# Reading the interface between a minibinder and TdcF

The target, TdcF protein: MGKKVISTKNAPAAIGPYAQGIDGGGTVYVSGQLPADPETGELAGEDIASQTEQSLKNVQAVLGEAGLTLGHVVKASVFLKDMGDFAGMNEVYARYFTEHCPARSAVQVAALPKDALVEIEVIAVR

The starting minibinder, 79 residues long: SEEDEEEEEVVVSKFKDALARLVARVRKKTAGLSEEEQARAVREAKDRMLKNWMERAAFGYPGKPELAERIARRFRAAV

Predicted structure:
Amino acid sequence: MGKKVISTKNAPAAIGPYAQGIDGGGTVYVSGQLPADPETGELAGEDIASQTEQSLKNVQAVLGEAGLTLGHVVKASVFLKDMGDFAGMNEVYARYFTEHCPARSAVQVAALPKDALVEIEVIAVR
Amino acid sequence: SEEDEEEEEVVVSKFKDALARLVARVRKKTAGLSEEEQARAVREAKDRMLKNWMERAAFGYPGKPELAERIARRFRAAV
């Protein structure tokens, strides 16, 4: 099979018609990570810094299940509720992506699930 | 359907695993408190978890209200 489901208890469970991540033959796609606590599903705090941190931790957890780190990420997409949060998001983001930074988009969206401030999806290669 | 029953079992299993991890995490975090205070912290964490998981189940299965309801019932029973 050329497609493998990635599933971990260390990121919020996928409830519905999607997977936390997919390994498509060496390219790993991580579903957009809301800043939710892996067990409770609650958003981590009300501020952009806390939420960005949790979203990135959830990304790390899904990558880790596939045997990868943030260093394997080649593309990150950052979805913000409010572009005014860009600097706050970016300050946290820079602590997680320190060298070989991935290609990136950062955009404002009309809404995010659960009224989150941020959602981050990544594509990684082995 | 058989596919729905499989999905139900998977999601309920994930809930039970997350519940056990949450309880362990809260008990470790509150180890310095009285038994009554720790029990209250566990109960409150379980309540927040149940609310969030039931909300996610309600939205996760569009067009399958019976599946969503069965999952919600099993979440409530497991807590």
């Amino acid at each position: 099979m050329g497609k493998k489901v990635i599933s971990t208890k260390n990121a919020p469970a996928a409830i519905g018609p999607y997977a936390q991540g997919i390994d498509g033959g060496g390219t790993v796609y991580v579903s957009g990570q809301l800043p939710a606590d892996p067990e409770t599903g609650e958003l981590a705090g009300e501020d952009i810094a806390s939420q960005t941190e949790q979203s990135l931790k959830n990304v790390q957890a899904v990558l880790g299940e596939a045997g990868l780190t943030l260093g394997h990420v080649v593309k990150a997409s950052v979805f913000l509720k409010d572009m005014g949060d860009f600097a706050g998001m970016n300050e946290v983001y820079a602590r997680y992506f320190t060298e070989h930074c991935p290609a990136r988009s950062a955009v404002q969206v009309a809404a995010l699930p659960k009224d989150a401030l941020v959602e981050i999806e990544v594509i990684a290669v082995r | 359907s058989e596919e729905d029953e499989e999905e139900e079992e998977v999601v309920v299993s994930k809930f039970k695993d997350a519940l056990a991890r949450l309880v362990a995490r809260v008990r470790k975090k509150t180890a310095g408190l009285s038994e009554e205070e720790q029990a209250r912290a566990v109960r409150e964490a379980k309540d927040r978890m149940l609310k969030n998981w039931m909300e996610r189940a309600a939205f996760g299965y569009p067009g399958k209200p019976e599946l969503a309801e069965r999952i919600a019932r099993r979440f409530r029973a497991a807590v």

The site lies in the target's loops. It includes an acidic stretch from D37 to E42, a nonpolar patch around A13, I15 and G16, and the lysines K9 and K114. The binder faces it with two helices.

Every structure and outcome here is computed, and none is measured in an experiment. Each variant is compared with the baseline, the best design so far. Swaps are always in the binder, and target residues are marked as such.

## The charged contacts and their neighbors

Does R25L + R56E improve complementarity at the interface?

Prediction: No, modelled binding worsens sharply, and the binder has no reliable placement. In the baseline, R25 on helix 1 forms salt bridges with target D37 and E39, while R56 on helix 2 hydrogen-bonds to the backbone of target A13 and rests against I15. Losing positive charge near an acidic loop is a plausible cause.

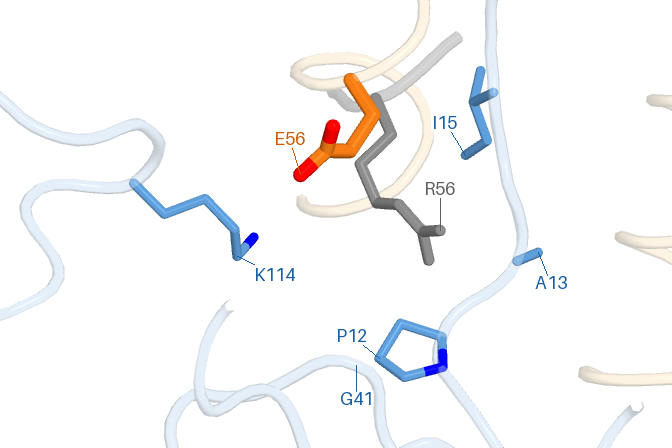
R56E near target A13 and I15, with the old side chain gray, the new one orange and target residues blue. Dashes in these pictures mark polar contacts in a single prediction; the description keeps to bonds found in a majority of the models.

Could you check whether D17W + A18K + R21N + N52H gives the target a stronger predicted partner than the baseline?

Prediction: No, a far weaker one is expected, with an uncertain pose. Baseline D17 and R21 pair with target K9 and E39 respectively, A18 touches target E39, and N52 hydrogen-bonds to target K114. Neutral tryptophan and asparagine cannot keep those charge pairs, which may contribute.

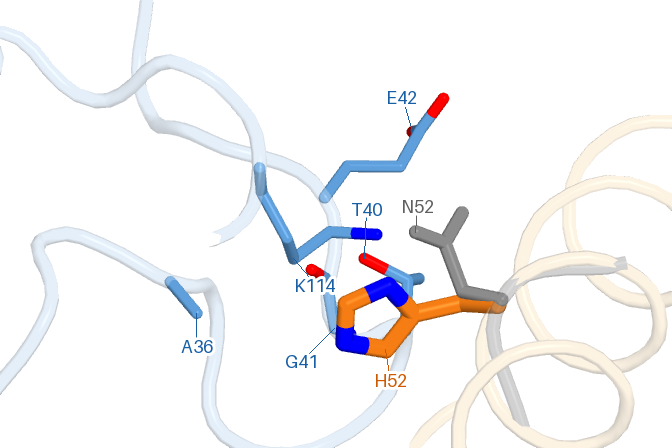
N52H, overlaid on the baseline pose, beside target G41, E42 and K114.

Suppose L22V + K28E is introduced. What happens to binding?

Prediction: It is expected to weaken. On helix 1, V22 still touches target E39 and T40 as leucine does, and position 28 has no lasting contact either way. The contacts do not explain the loss.

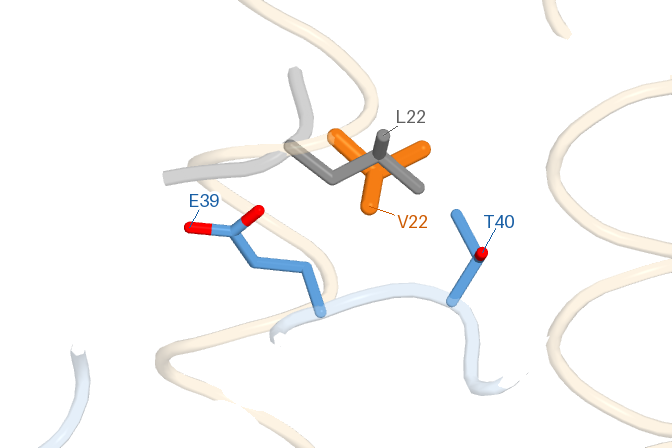
L22V beside target E39 and T40.

Does R25E + N52R strengthen or weaken the modelled complex?

Prediction: It weakens it greatly, leaving no dependable pose. Glutamate replaces the arginine that pairs with target D37 and E39, so attraction may turn into repulsion. N52 lies against target G41 and E42, and an arginine there might also repel nearby target K114.

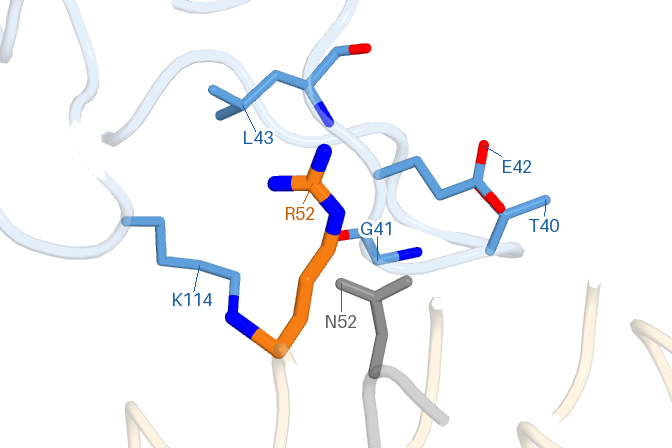
N52R near target G41, E42 and K114.

Does R21Y + L22K + R56Y improve the fit with the target?

Prediction: No, computed binding is much worse, and the new contacts cannot be read. Tyrosine cannot reproduce R21's salt bridge to target E39, and lysine puts a charge where L22 leans on target E39 and T40. A rigid ring at 56 may also fit poorly by target I15.

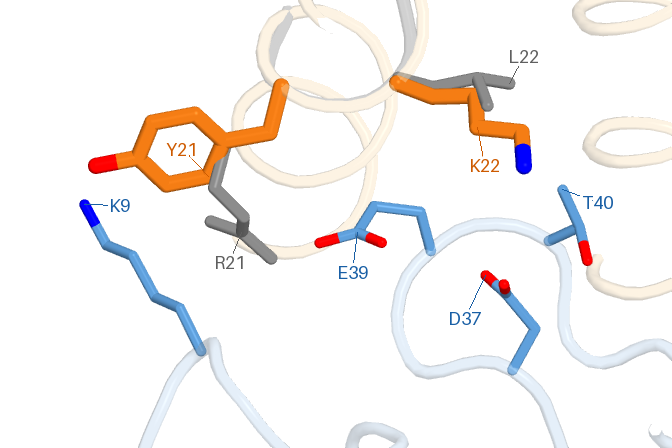
R21Y + L22K, overlaid on the baseline pose, near target K9, D37, E39 and T40.

Can you tell whether M49G + N52D + G60Y makes a stronger predicted partner?

Prediction: No, a much weaker one is expected, without a settled position. All these swaps sit on helix 2. Glycine removes the side chain that covers target T40 and may loosen the helix. Aspartate brings negative charge toward target E42, and tyrosine adds bulk where G60 just grazes target I15, G16 and P17.

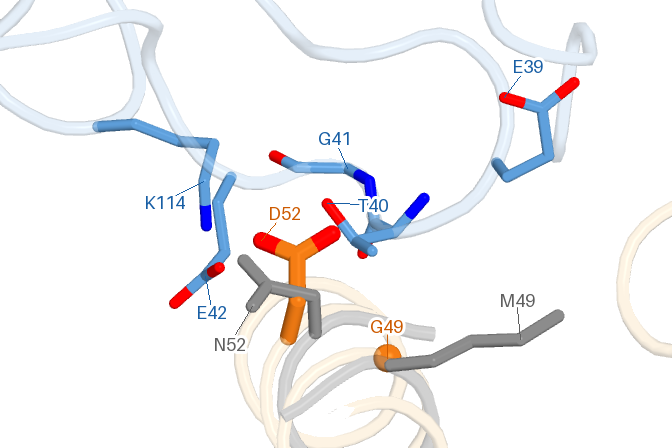
M49G + N52D, overlaid on the baseline pose, near target T40, G41, E42 and K114.

Suppose the binder carries D17W + E55Q + R56W. How does binding respond?

Prediction: It is expected to fall steeply, and no clear pose emerges. D17 and E55 form salt bridges with target K9 and K114 respectively, and both lose their charge. Tryptophan at 56 may also be too broad for arginine's place by target A13 and I15.

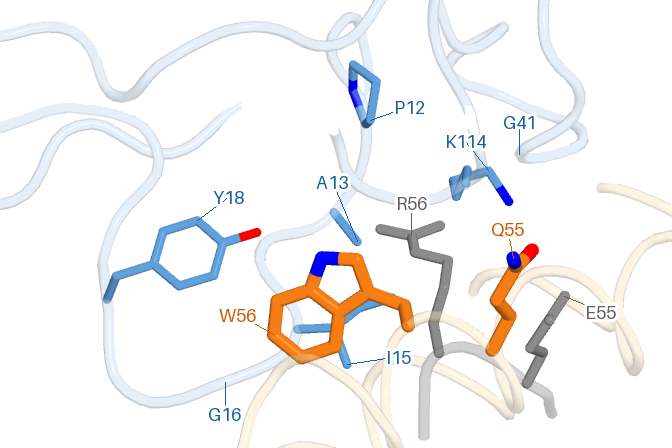
E55Q + R56W near target A13, I15 and K114.

Does D47E + N52A + R56M + Y61F strengthen or weaken the computed complex?

Prediction: It weakens it severely, with the binder's placement in doubt. Baseline D47 has no stable target contact, and Y61 lies against target I15 and G16. Alanine and methionine cannot make the side-chain hydrogen bonds of N52 and R56, but without a trustworthy structure the cause stays open.

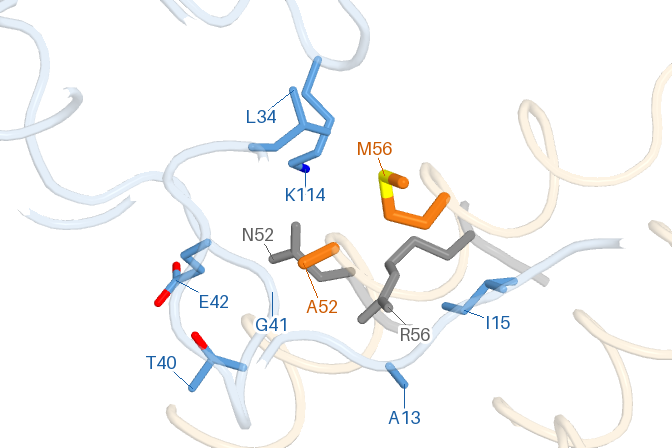
N52A + R56M near target A13, I15, G41, E42 and K114.

## The nonpolar patch and the surrounding framework

Does V26T + P62A improve complementarity with the target?

Prediction: Yes, modelled binding improves, and this variant becomes the baseline. Neither position 26 on helix 1 nor position 62 in a loop holds a target contact, before or after. Elsewhere, K14 gains a hydrogen bond to the backbone of target A14, and F59 settles against target P113. The swaps may act indirectly, by adjusting how the helices sit.

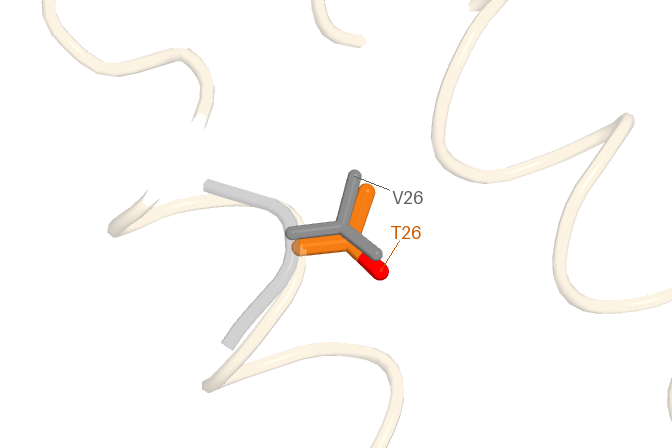
V26T, with no target residue near enough to be drawn.

Could you check whether D17Q + R25D + M49H + R56G offers a stronger predicted partner than this baseline?

Prediction: No, a far weaker one is expected, with no credible pose. Aspartate at 25 would face acidic target D37 and E39, and glutamine gives up the salt bridge to target K9. Histidine changes the surface offered to target T40, while glycine leaves no side chain to reach target I15. Any of these could matter.

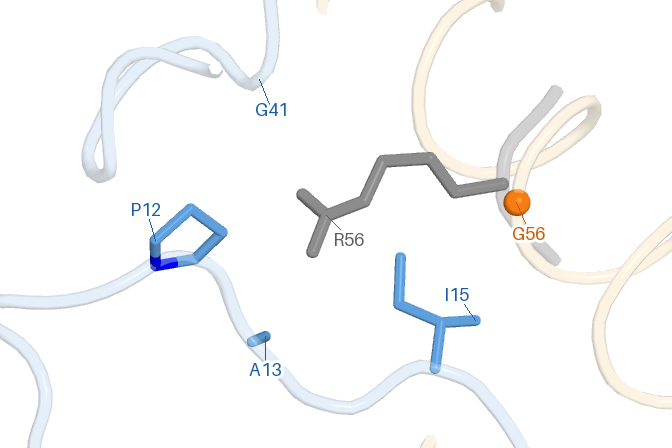
R56G near target P12, A13, I15 and G41.

Suppose K14W + N52R + W53Y + Y61G is introduced. What becomes of binding?

Prediction: It is expected to weaken greatly, and the arrangement is unresolved. Baseline W53 spans two target loops, touching A13 and I15 while hydrogen-bonding to the E39 backbone. Tyrosine may be unable to do both jobs. The other swaps replace side chains that hydrogen-bond to target A14, K114 and G16, so the blame cannot be assigned.

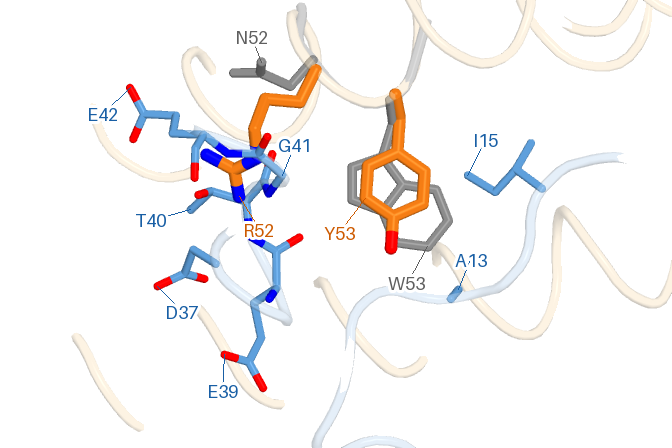
N52R + W53Y, overlaid on the baseline pose, near target A13, I15, E39 and E42.

Does R56Q + Y61F strengthen or weaken the modelled complex?

Prediction: It weakens it. Both new residues still touch target I15, but the hydrogen bonds to the backbone of target A13 and G16 disappear. K14's hydrogen bond also goes, as does the packing of R48 against target E42 and F59 against target P113. This suggests a loosening that spreads beyond the swapped positions.

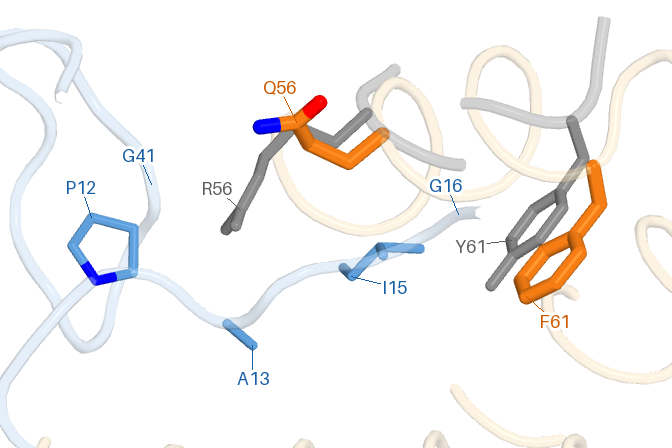
R56Q + Y61F beside target A13, I15 and G16.

Does V11I + A18R + F59M + G60I make the surfaces more complementary?

Prediction: No, computed binding is far worse, despite new contacts. I11 presses closer to target I15, and R18 hydrogen-bonds to the target backbone at T8, K9, A11 and P38. However, M59 loses target P113, I60 only skims the surface, K14 no longer rests on target A13, and R25 loses its salt bridge to target E39. The long arginine may make room for itself at its neighbors' expense.

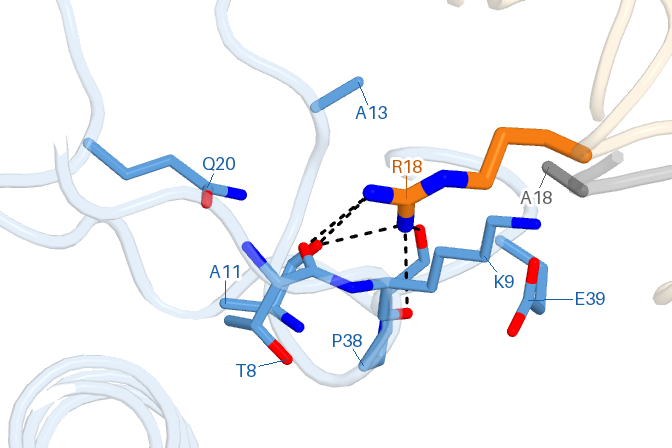
A18R among target T8, K9, A11, A13 and P38.

Can you tell whether V11T + L19Q + A57V gives the target a stronger predicted partner?

Prediction: Yes, a stronger one is expected, and these swaps join the baseline. Positions 11 and 57 only brush target I15 before and after, and position 19 makes no lasting contact. A18 even eases away from target E39, and Y61 loses its hydrogen bond to target G16. The contacts do not account for the gain.

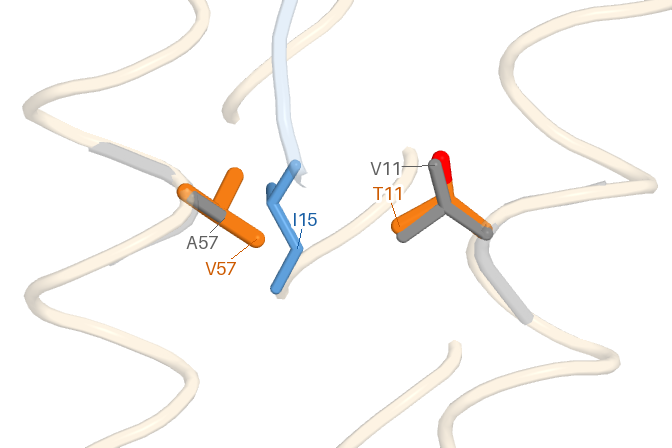
V11T + A57V near target I15.

## Around the target's lysines

Suppose D17Y + E55Y is introduced. What happens to binding?

Prediction: It is expected to weaken. Y17 lies against target K9, and Y55 lies against target K114 and hydrogen-bonds to its backbone. Both salt bridges are gone, however, which suggests that aromatic contact does not make up for charge pairing at one or both lysines.

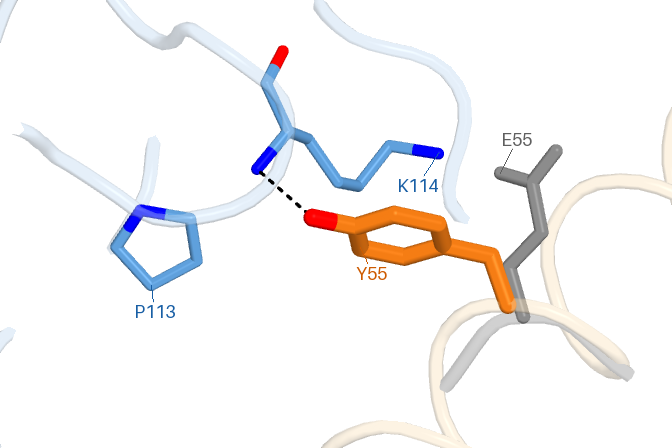
E55Y beside target P113 and K114.

Does N52A + R56Q + F59L + Y61F strengthen or weaken the computed complex?

Prediction: It strengthens it, and the variant becomes the baseline. A52 stays against target G41 and E42, Q56 against target I15, and F61 against target I15 and G16. The hydrogen bonds from 52 and 56 are lost, and L59 trades target P113 for a glancing touch on K114, so the contacts offer no clear reason for the gain. R56Q + Y61F does worse on an earlier baseline, so the accompanying swaps or the changed framework probably make the difference.

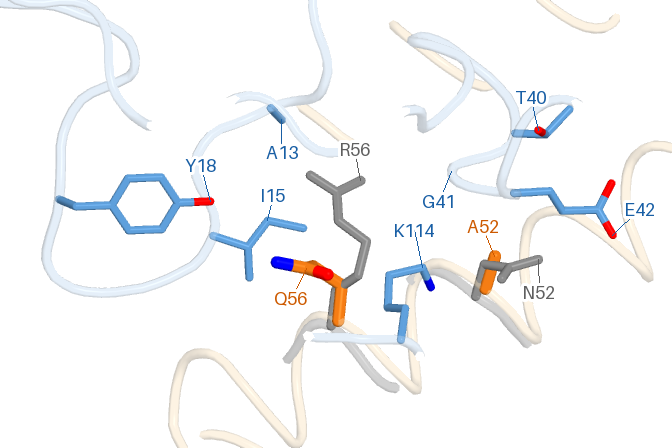
N52A + R56Q near target I15, G41, E42 and K114.

Does D17Y + A18Y improve complementarity at the interface?

Prediction: No, modelled binding worsens sharply. Y17 touches target K9 without a salt bridge. The binder's new Y18 hydrogen-bonds to the backbone of target T8 and A11 and nestles among target K9, A13, P38 and E39, while K14 loses its contact with target A13. As in the A18R variant, bulk at 18 may displace a useful neighbor, though the lost charge pair could also matter.

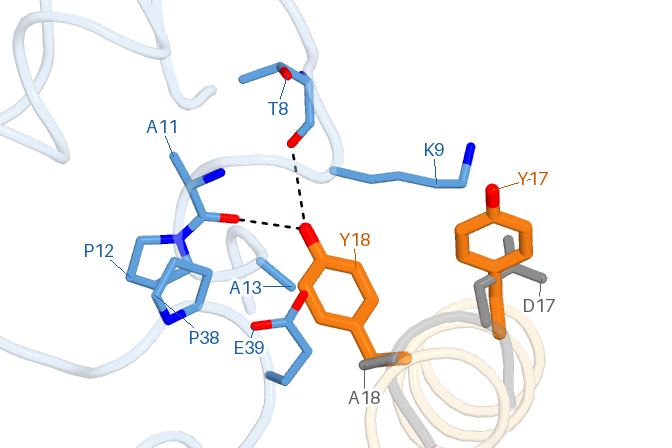
D17Y + A18Y among target T8, K9, A11, A13, P38 and E39.

## The interface as a whole

The best design carries V11T + L19Q + V26T + N52A + R56Q + A57V + F59L + Y61F + P62A. It is predicted to bind far better than the start, and its interface is modelled with confidence.

Its sequence: SEEDEEEEEVTVSKFKDAQARLVARTRKKTAGLSEEEQARAVREAKDRMLKAWMEQVALGFAGKPELAERIARRFRAAV

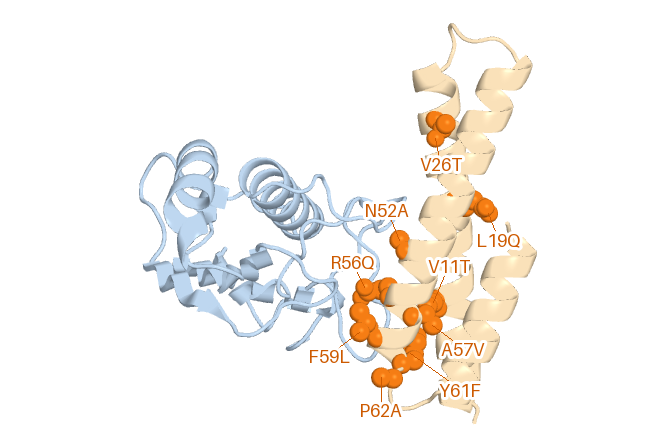
The whole final complex, with the target pale blue, the binder pale orange and side chains that differ from the start as orange spheres.

The predictions favor a binder that matches the site's charges. Arginines at 21, 25 and 48 meet the target's acidic D37, E39 and E42, while acidic D17 and E55 meet target K9 and K114. Alongside these, they favor nonpolar side chains at 22 and 49 against target T40, tryptophan at 53 spanning the loops, and an aromatic ring at 61 over target I15 and G16. K14 adds a hydrogen bond to the target backbone. A small alanine at 52 and a glutamine at 56 suit the final combination, though not necessarily every background.

The predictions disfavor variants that remove or reverse the paired charges, put a large residue at 18, or cut a contacting side chain down to glycine. Because the swaps come in groups, each of these lessons is an inference. The favored designs keep the salt bridges and W53 while changing the residues around them, and extra hydrogen bonds alone are no sign of better predicted binding.